# Nanobody design against a Pseudomonadota nucleotidyltransferase domain

The starting design is a nanobody that lays its CDR3 along a strand of the target, a nucleotidyltransferase domain-containing protein from Pseudomonadota.

Target: MIDVTPSELSLVQTILHAGLPPAHVFVFGSRSKGTAKPASDLDLAVDAGAALNFDVMAHLAAAFEEAPLPYNIDIVDLNAISPEFRALIDAHKIALPGFE

Starting design: EVQLVESGGGVVQPGGSLRLSCAASGFNFRRYLMYWYRQAAGIERELIASIYKEELATYVKSVKGRFTISRDNSENTMYLQMNSLRAEDTGLYYCAKDKGLFGSVLVVIENSIDYWGQGTLVTVSS

Structure prediction before any mutation:
Amino acid sequence: MIDVTPSELSLVQTILHAGLPPAHVFVFGSRSKGTAKPASDLDLAVDAGAALNFDVMAHLAAAFEEAPLPYNIDIVDLNAISPEFRALIDAHKIALPGFE
Amino acid sequence: EVQLVESGGGVVQPGGSLRLSCAASGFNFRRYLMYWYRQAAGIERELIASIYKEELATYVKSVKGRFTISRDNSENTMYLQMNSLRAEDTGLYYCAKDKGLFGSVLVVIENSIDYWGQGTLVTVSS
């Protein structure tokens, strides 16, 4: 259901396990809707129970920048956005395997 | 450098319509959460609408149903269609860009603004 290759998924999971505190992670946007193009962003939504601190975000960014992924990673912190914006993401989000 | 240039403001009667534009340059426009804010005299700037990607739009209660935010990512332009204008909609309207963090990985934190346009004036009076 999530439009990424198995090797891409494994790499994303590895980076997130290493960098996040315990969290739920979801995919939304084109890769959750079946409208993705090969270079489409991978849009991730993270719920760690509280807003992620700057150091966690910086570490994730560095790790994804070095990863051999063919697209950009965009991360939304579900604890740092308005309830209205969160509701829009919740309507179409799909749990990332391993982060249910 | 990042530039945000608003246009389309003017004087309109109550019940009228205006369409504002925000031309953006100097960054990868399509990846960023973008906003419209407005400022009436003697009041702090207030958020009125936001849009992420092409279709994830939010509005404050006072404009919901009357205003529509949209964007054309191929033209690097954001729009605000304002219908059923009221005297209380008078003010300076600003385009704003969410800060986003970390270069090739974007981390979205709502209401963390790093760039503003100069504003375009909307006056609703009879």
């Amino acid at each position: 259901m999530i439009d990424v290759t198995p090797s891409e998924l494994s790499l994303v999971q590895t980076i997130l396990h290493a960098g996040l505190p315990p969290a739920h992670v979801f995919v939304f946007g084109s890769r959750s809707k079946g409208t993705a193009k090969p270079a489409s962003d991978l849009d991730l939504a993270v719920d760690a129970g509280a807003a992620l601190n700057f150091d966690v975000m910086a570490h994730l960014a560095a790790a994804f920048e070095e990863a051999p992924l063919p697209y950009n990673i965009d991360i939304v912190d579900l604890n740092a956005i308005s309830p209205e914006f969160r509701a829009l993401i919740d309507a179409h989000k799909i749990a990332l395997p391993g982060f249910e | 450098e990042v530039q945000l240039v608003e246009s389309g403001g003017g004087v309109v009667q109550p019940g009228g319509s205006l369409r504002l534009s925000c031309a953006a340059s100097g960054f990868n426009f399509r990846r960023y959460l973008m906003y419209w804010y407005r400022q009436a005299a003697g009041i702090e700037r207030e958020l009125i609408a936001s849009i992420y990607k092409e279709e994830l739009a939010t509005y404050v209660k006072s404009v919901k149903g009357r205003f529509t935010i949209s964007r054309d990512n191929s033209e690097n332009t954001m729009y605000l269609q304002m219908n059923s204008l009221r005297a209380e909609d008078t003010g300076l309207y600003y385009c704003a860009k969410d800060k986003g963090l970390f270069g090739s990985v974007l981390v979205v934190i709502e209401n963390s603004i790093d760039y503003w346009g100069q504003g375009t004036l909307v006056t609703v009076s009879s």

Numbering is sequential along each chain, with no antibody scheme. In CDR3, Leu106 and Val108 pair their backbones with target Ile75, while Val107 and Ile109 rest on target Met57. CDR2 covers a hydrophobic patch around target Phe28 and Phe85, and binder Arg30, Arg31 and Lys53 meet the acidic cluster of target Asp41, Asp43 and Asp74.

All structures and outcomes here are computed, not measured. Each variant is compared with the baseline, the best design so far.

## 1. T58R and V108F

Together, T58R and V108F are predicted to make a far worse binder. The nanobody docks differently: its residue 58 leaves target Glu84 and Phe85 for the Met57 helix, and its residue 108 abandons the strand for target Ala18, Leu20, Pro21 and Val56. Either larger side chain could be responsible.

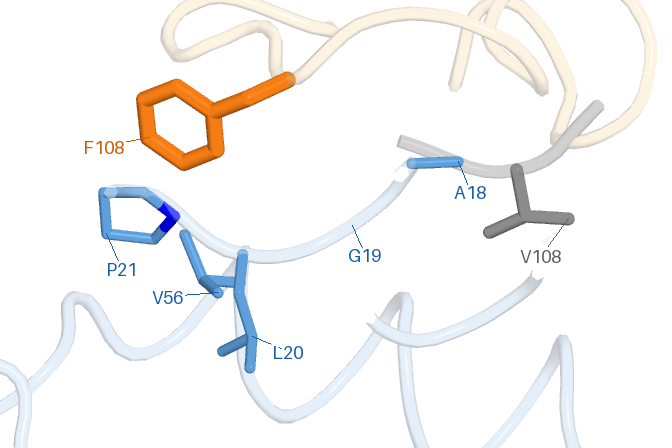
V108F near target Ala18, Leu20 and Val56, old binder overlaid on the new pose (old side chain gray, new orange, target blue). Each close-up shows one of several predicted models, with close polar atoms joined by dashes; only those that persist from model to model count as bonds in the text.

## 2. V107S

The V107S variant is expected to bind far less tightly than the baseline. Binder Val107 lies against target Met57, whereas the serine variant cannot be placed reliably. A small polar group probably cannot replace that hydrophobic contact.

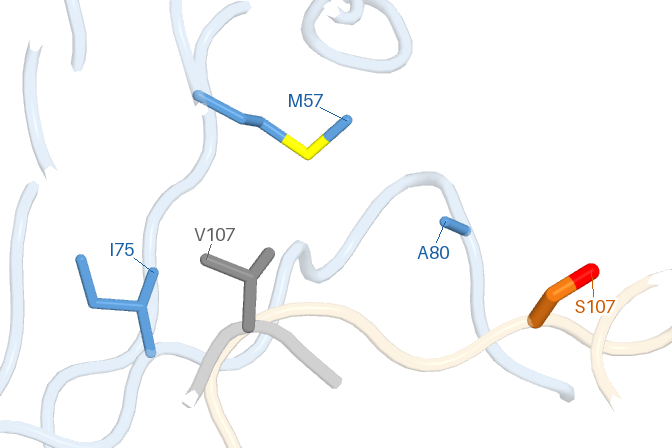
V107S superimposed on the earlier pose, with target Met57, Ile75 and Ala80.

## 3. A57W

Taken alone, A57W weakens predicted binding. Alanine and tryptophan at this CDR2 position both merely graze target Leu88, so the contacts do not explain the loss.

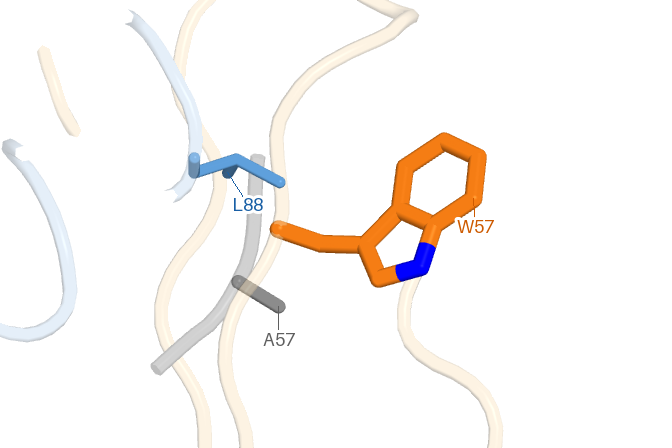
A57W beside target Leu88.

## 4. L56F and L106V

Against the target, L56F with L106V makes for a better predicted binder, and both swaps enter the baseline. Binder Phe56 keeps leucine's contacts with target Phe28, Phe85 and Leu88 and also reaches Ile89. Binder Val106 retains backbone pairing with target Ile75 but not Ile73, and its neighbor Val107 gains contact with target Ile75. The aromatic ring plausibly fills the hydrophobic patch better, though neither swap is tested alone.

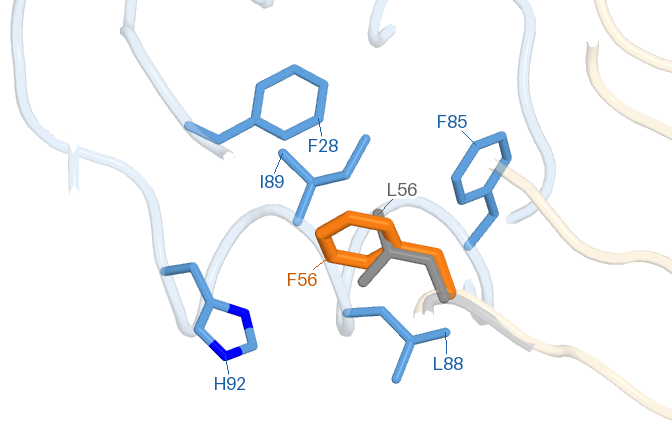
L56F among target Phe28, Phe85, Leu88 and Ile89.

## 5. V105M

The V105M variant is expected to bind more tightly and becomes the baseline. Binder Met105 keeps target Ala61 and Ile75 but trades Phe64 and Ile73 for Leu60; its flexible chain may fit better between helix and strand. Binder Val106 gains a backbone hydrogen bond to target Asp74, while binder Lys53 loses its salt bridges to target Asp41 and Asp74.

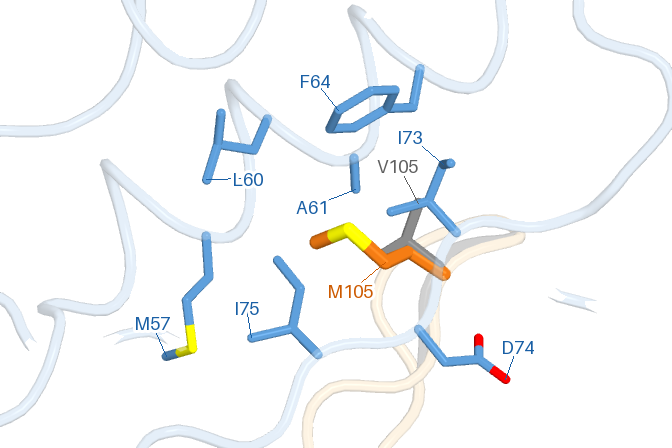
V105M with target Leu60, Ala61, Phe64 and Ile75.

## 6. V108D

On its own, V108D sharply weakens modelled binding. Binder Val108 pairs with the backbone of target Ile75 and Asp77 and touches Val76 and Phe85. Aspartate gives up that pairing and hydrogen-bonds to target Ser82 as the pose shifts, suggesting that a charge is unwelcome in valine's hydrophobic seat.

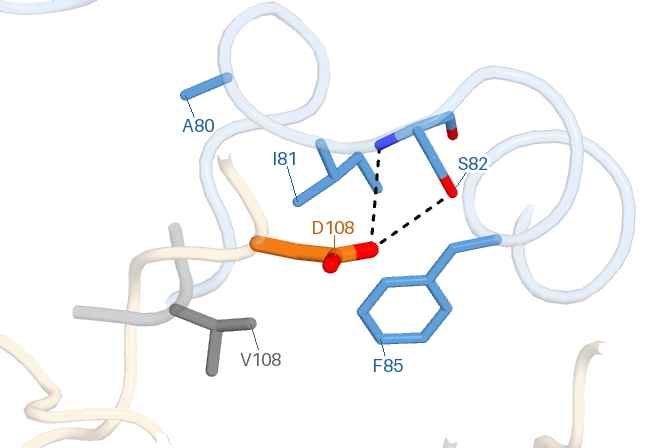
V108D near target Ile81, Ser82 and Phe85, old binder overlaid on the new pose.

## 7. Y59T

Y59T makes for an essentially unchanged binder in the predictions and is not kept. Binder Tyr59 only brushes target Glu84 and threonine makes no lasting contact, consistent with a peripheral position.

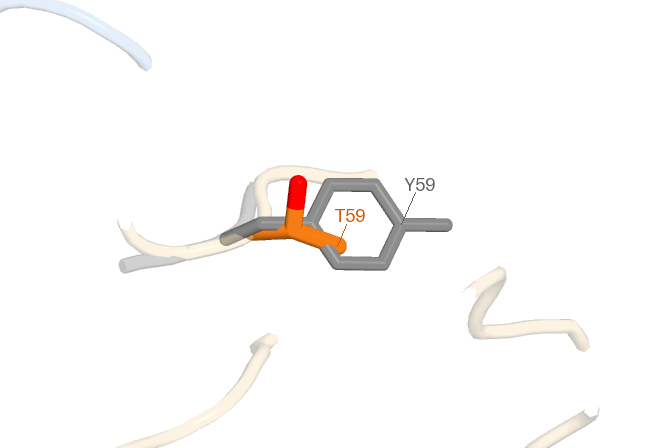
Y59T, with no target residue near enough to draw.

## 8. Y52L

The Y52L variant is expected to bind much less tightly. In CDR2, leucine still touches target Phe28 and Phe85 but misses Val76, and binder Val108 loses target Phe85. The broad tyrosine ring may knit the CDR2 and CDR3 contacts together.

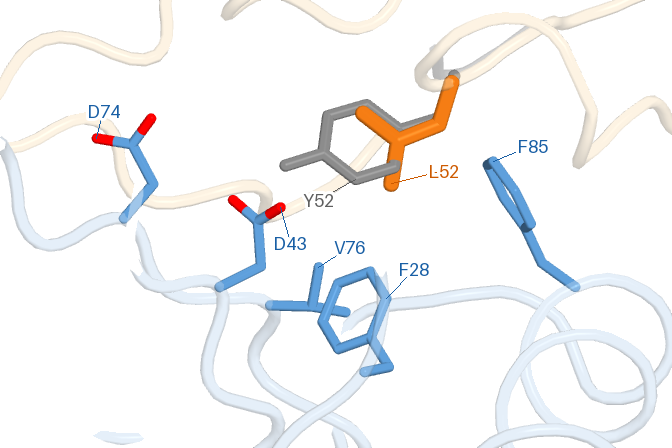
Y52L with target Phe28, Val76 and Phe85.

## 9. R31F and A57K

Taken together, R31F and A57K greatly weaken predicted binding. Binder Arg31 lies against target Asn72 and forms a salt bridge with Asp74; uncharged phenylalanine just leans on target Asp41. Binder residue 57 stays marginal, so the lost bridge is a plausible but unisolated cause.

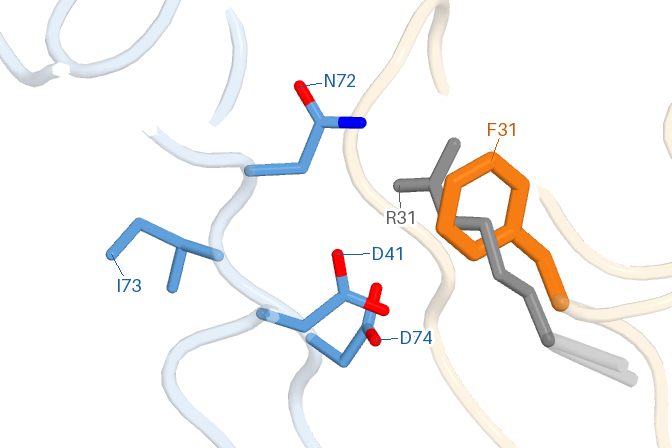
R31F with target Asp41, Asn72 and Asp74.

## 10. R31K and V107I

R31K with V107I makes for a far worse predicted binder. Binder Lys31 bridges target Asp41 and Asp74 but leaves Asn72, and binder Ile107 keeps valine's partners. Elsewhere, binder Phe56 loses target Ile89 and binder Val108 loses target Phe85. Shape seems to matter even when charge and hydrophobicity are preserved, though either swap could be at fault.

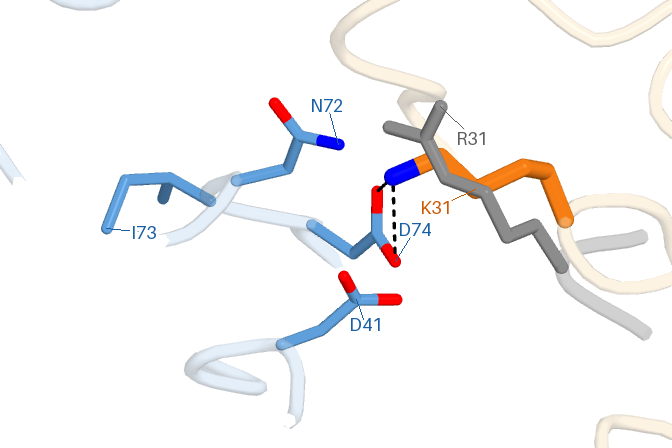
R31K with target Asp41, Asn72 and Asp74.

## 11. V106I and I109G

The variant with V106I and I109G is expected to bind less tightly. Binder Ile106 keeps its backbone hydrogen bonds but no longer packs against target Asp74. Binder Gly109, lacking a side chain, gives up isoleucine's packing against target Met57 and Ala80.

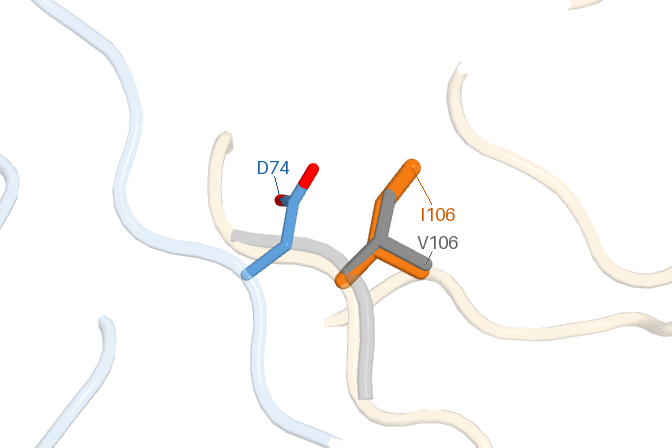
V106I beside target Asp74.

## 12. I109N

Taken alone, I109N lowers predicted affinity. Like glycine, asparagine loses target Met57 and only skims Ala80 and Ile81. This single swap suggests that hydrophobic packing by binder residue 109 matters in itself.

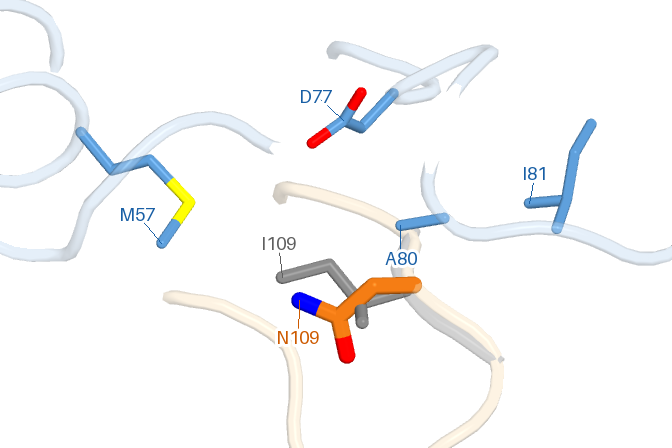
I109N with target Met57, Ala80 and Ile81.

## 13. V108I and I109L

Against the target, V108I with I109L is predicted to make a worse binder. Binder Ile108 keeps the strand pairing but loses target Phe85, as does binder Glu110. Binder Leu109 holds target Met57 and Ala80 and adds Asp77. Poorer coverage of target Phe85 may outweigh the added contacts.

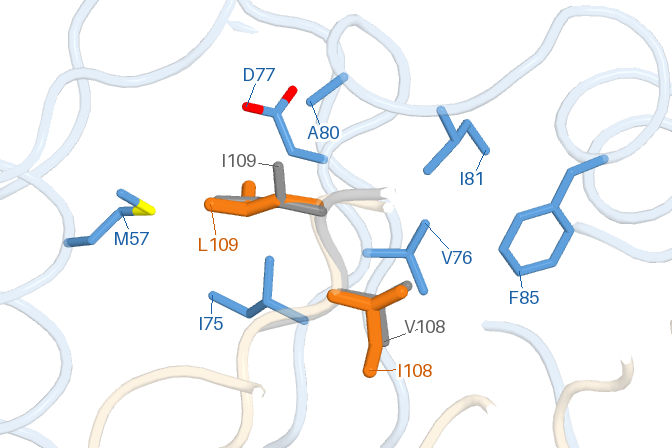
V108I and I109L with target Met57, Val76, Asp77 and Phe85.

## 14. A57K and V107E

The variant with A57K and V107E is expected to bind far less tightly, and no dependable binding mode emerges. Glutamate would put a charge where binder Val107 meets target Met57 and Ile75. That fits the V107S result, although A57K may contribute.

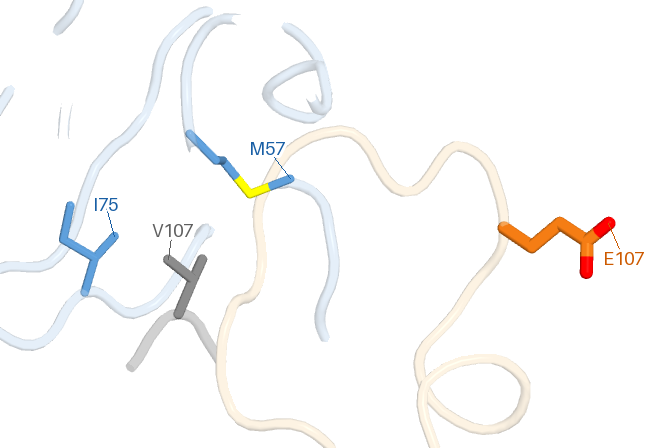
V107E superimposed on the earlier pose, with target Met57 and Ile75.

## 15. M105F and I109W

As a pair, M105F and I109W sharply reduce predicted affinity. Binder Phe105 adds target Phe64 and Ile73, while binder Trp109 leaves target Met57 for Ile81 and Ser82. Binder Val106 also loses its hold on target Asp74. The bulky rings may disturb how CDR3 sits, but their effects cannot be separated.

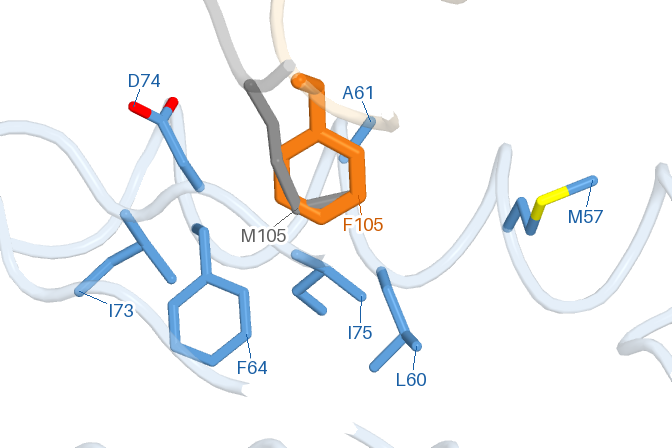
M105F with target Leu60, Phe64, Ile73 and Ile75.

## 16. K53N

K53N makes for a far worse binder in the predictions. Binder Lys53 forms a salt bridge with target Asp43, which the shorter, neutral asparagine hardly reaches. Binder Val108 also loses target Asp77 and Phe85. A new hydrogen bond from binder Tyr52 to target Asp43 apparently cannot compensate.

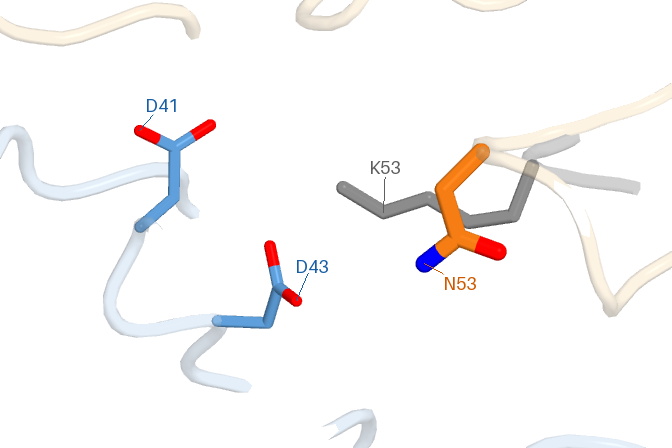
K53N with target Asp41 and Asp43.

## The final design

The best design is variant 5, which carries L56F, V105M and L106V and is predicted to bind far better than the start, with a confidently modelled interface.

Final sequence: EVQLVESGGGVVQPGGSLRLSCAASGFNFRRYLMYWYRQAAGIERELIASIYKEEFATYVKSVKGRFTISRDNSENTMYLQMNSLRAEDTGLYYCAKDKGLFGSMVVVIENSIDYWGQGTLVTVSS

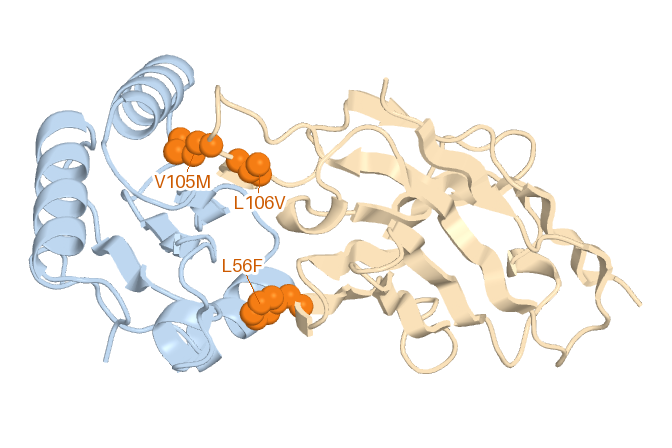
The final complex, target pale blue and binder pale orange, with side chains that differ from the start as orange spheres.

## What the target wants

The predictions favor a CDR3 that pairs its backbone with target Ile75 and Asp77 and presents moderately sized hydrophobic side chains: methionine at 105, valines at 106 to 108 and isoleucine at 109. Over target Phe28 and Phe85, they favor aromatic binder residues, Tyr52 and Phe56, although Phe56 and Val106 are supported only as a pair.

Facing the target's aspartates, they favor long, positive side chains: binder Arg31 for target Asp74 and binder Lys53 for target Asp43. Extra salt bridges from Lys53 appear in many losing variants, so they are a poor guide.

The clearest things to avoid are polar or charged residues at binder positions 107 to 109, loss of the ring at 52 or the charge at 53, and tryptophan at 57. Large aromatics in the 105 to 109 stretch, and even conservative swaps at 31 and 107 to 109, also fare poorly, though only tested in combination.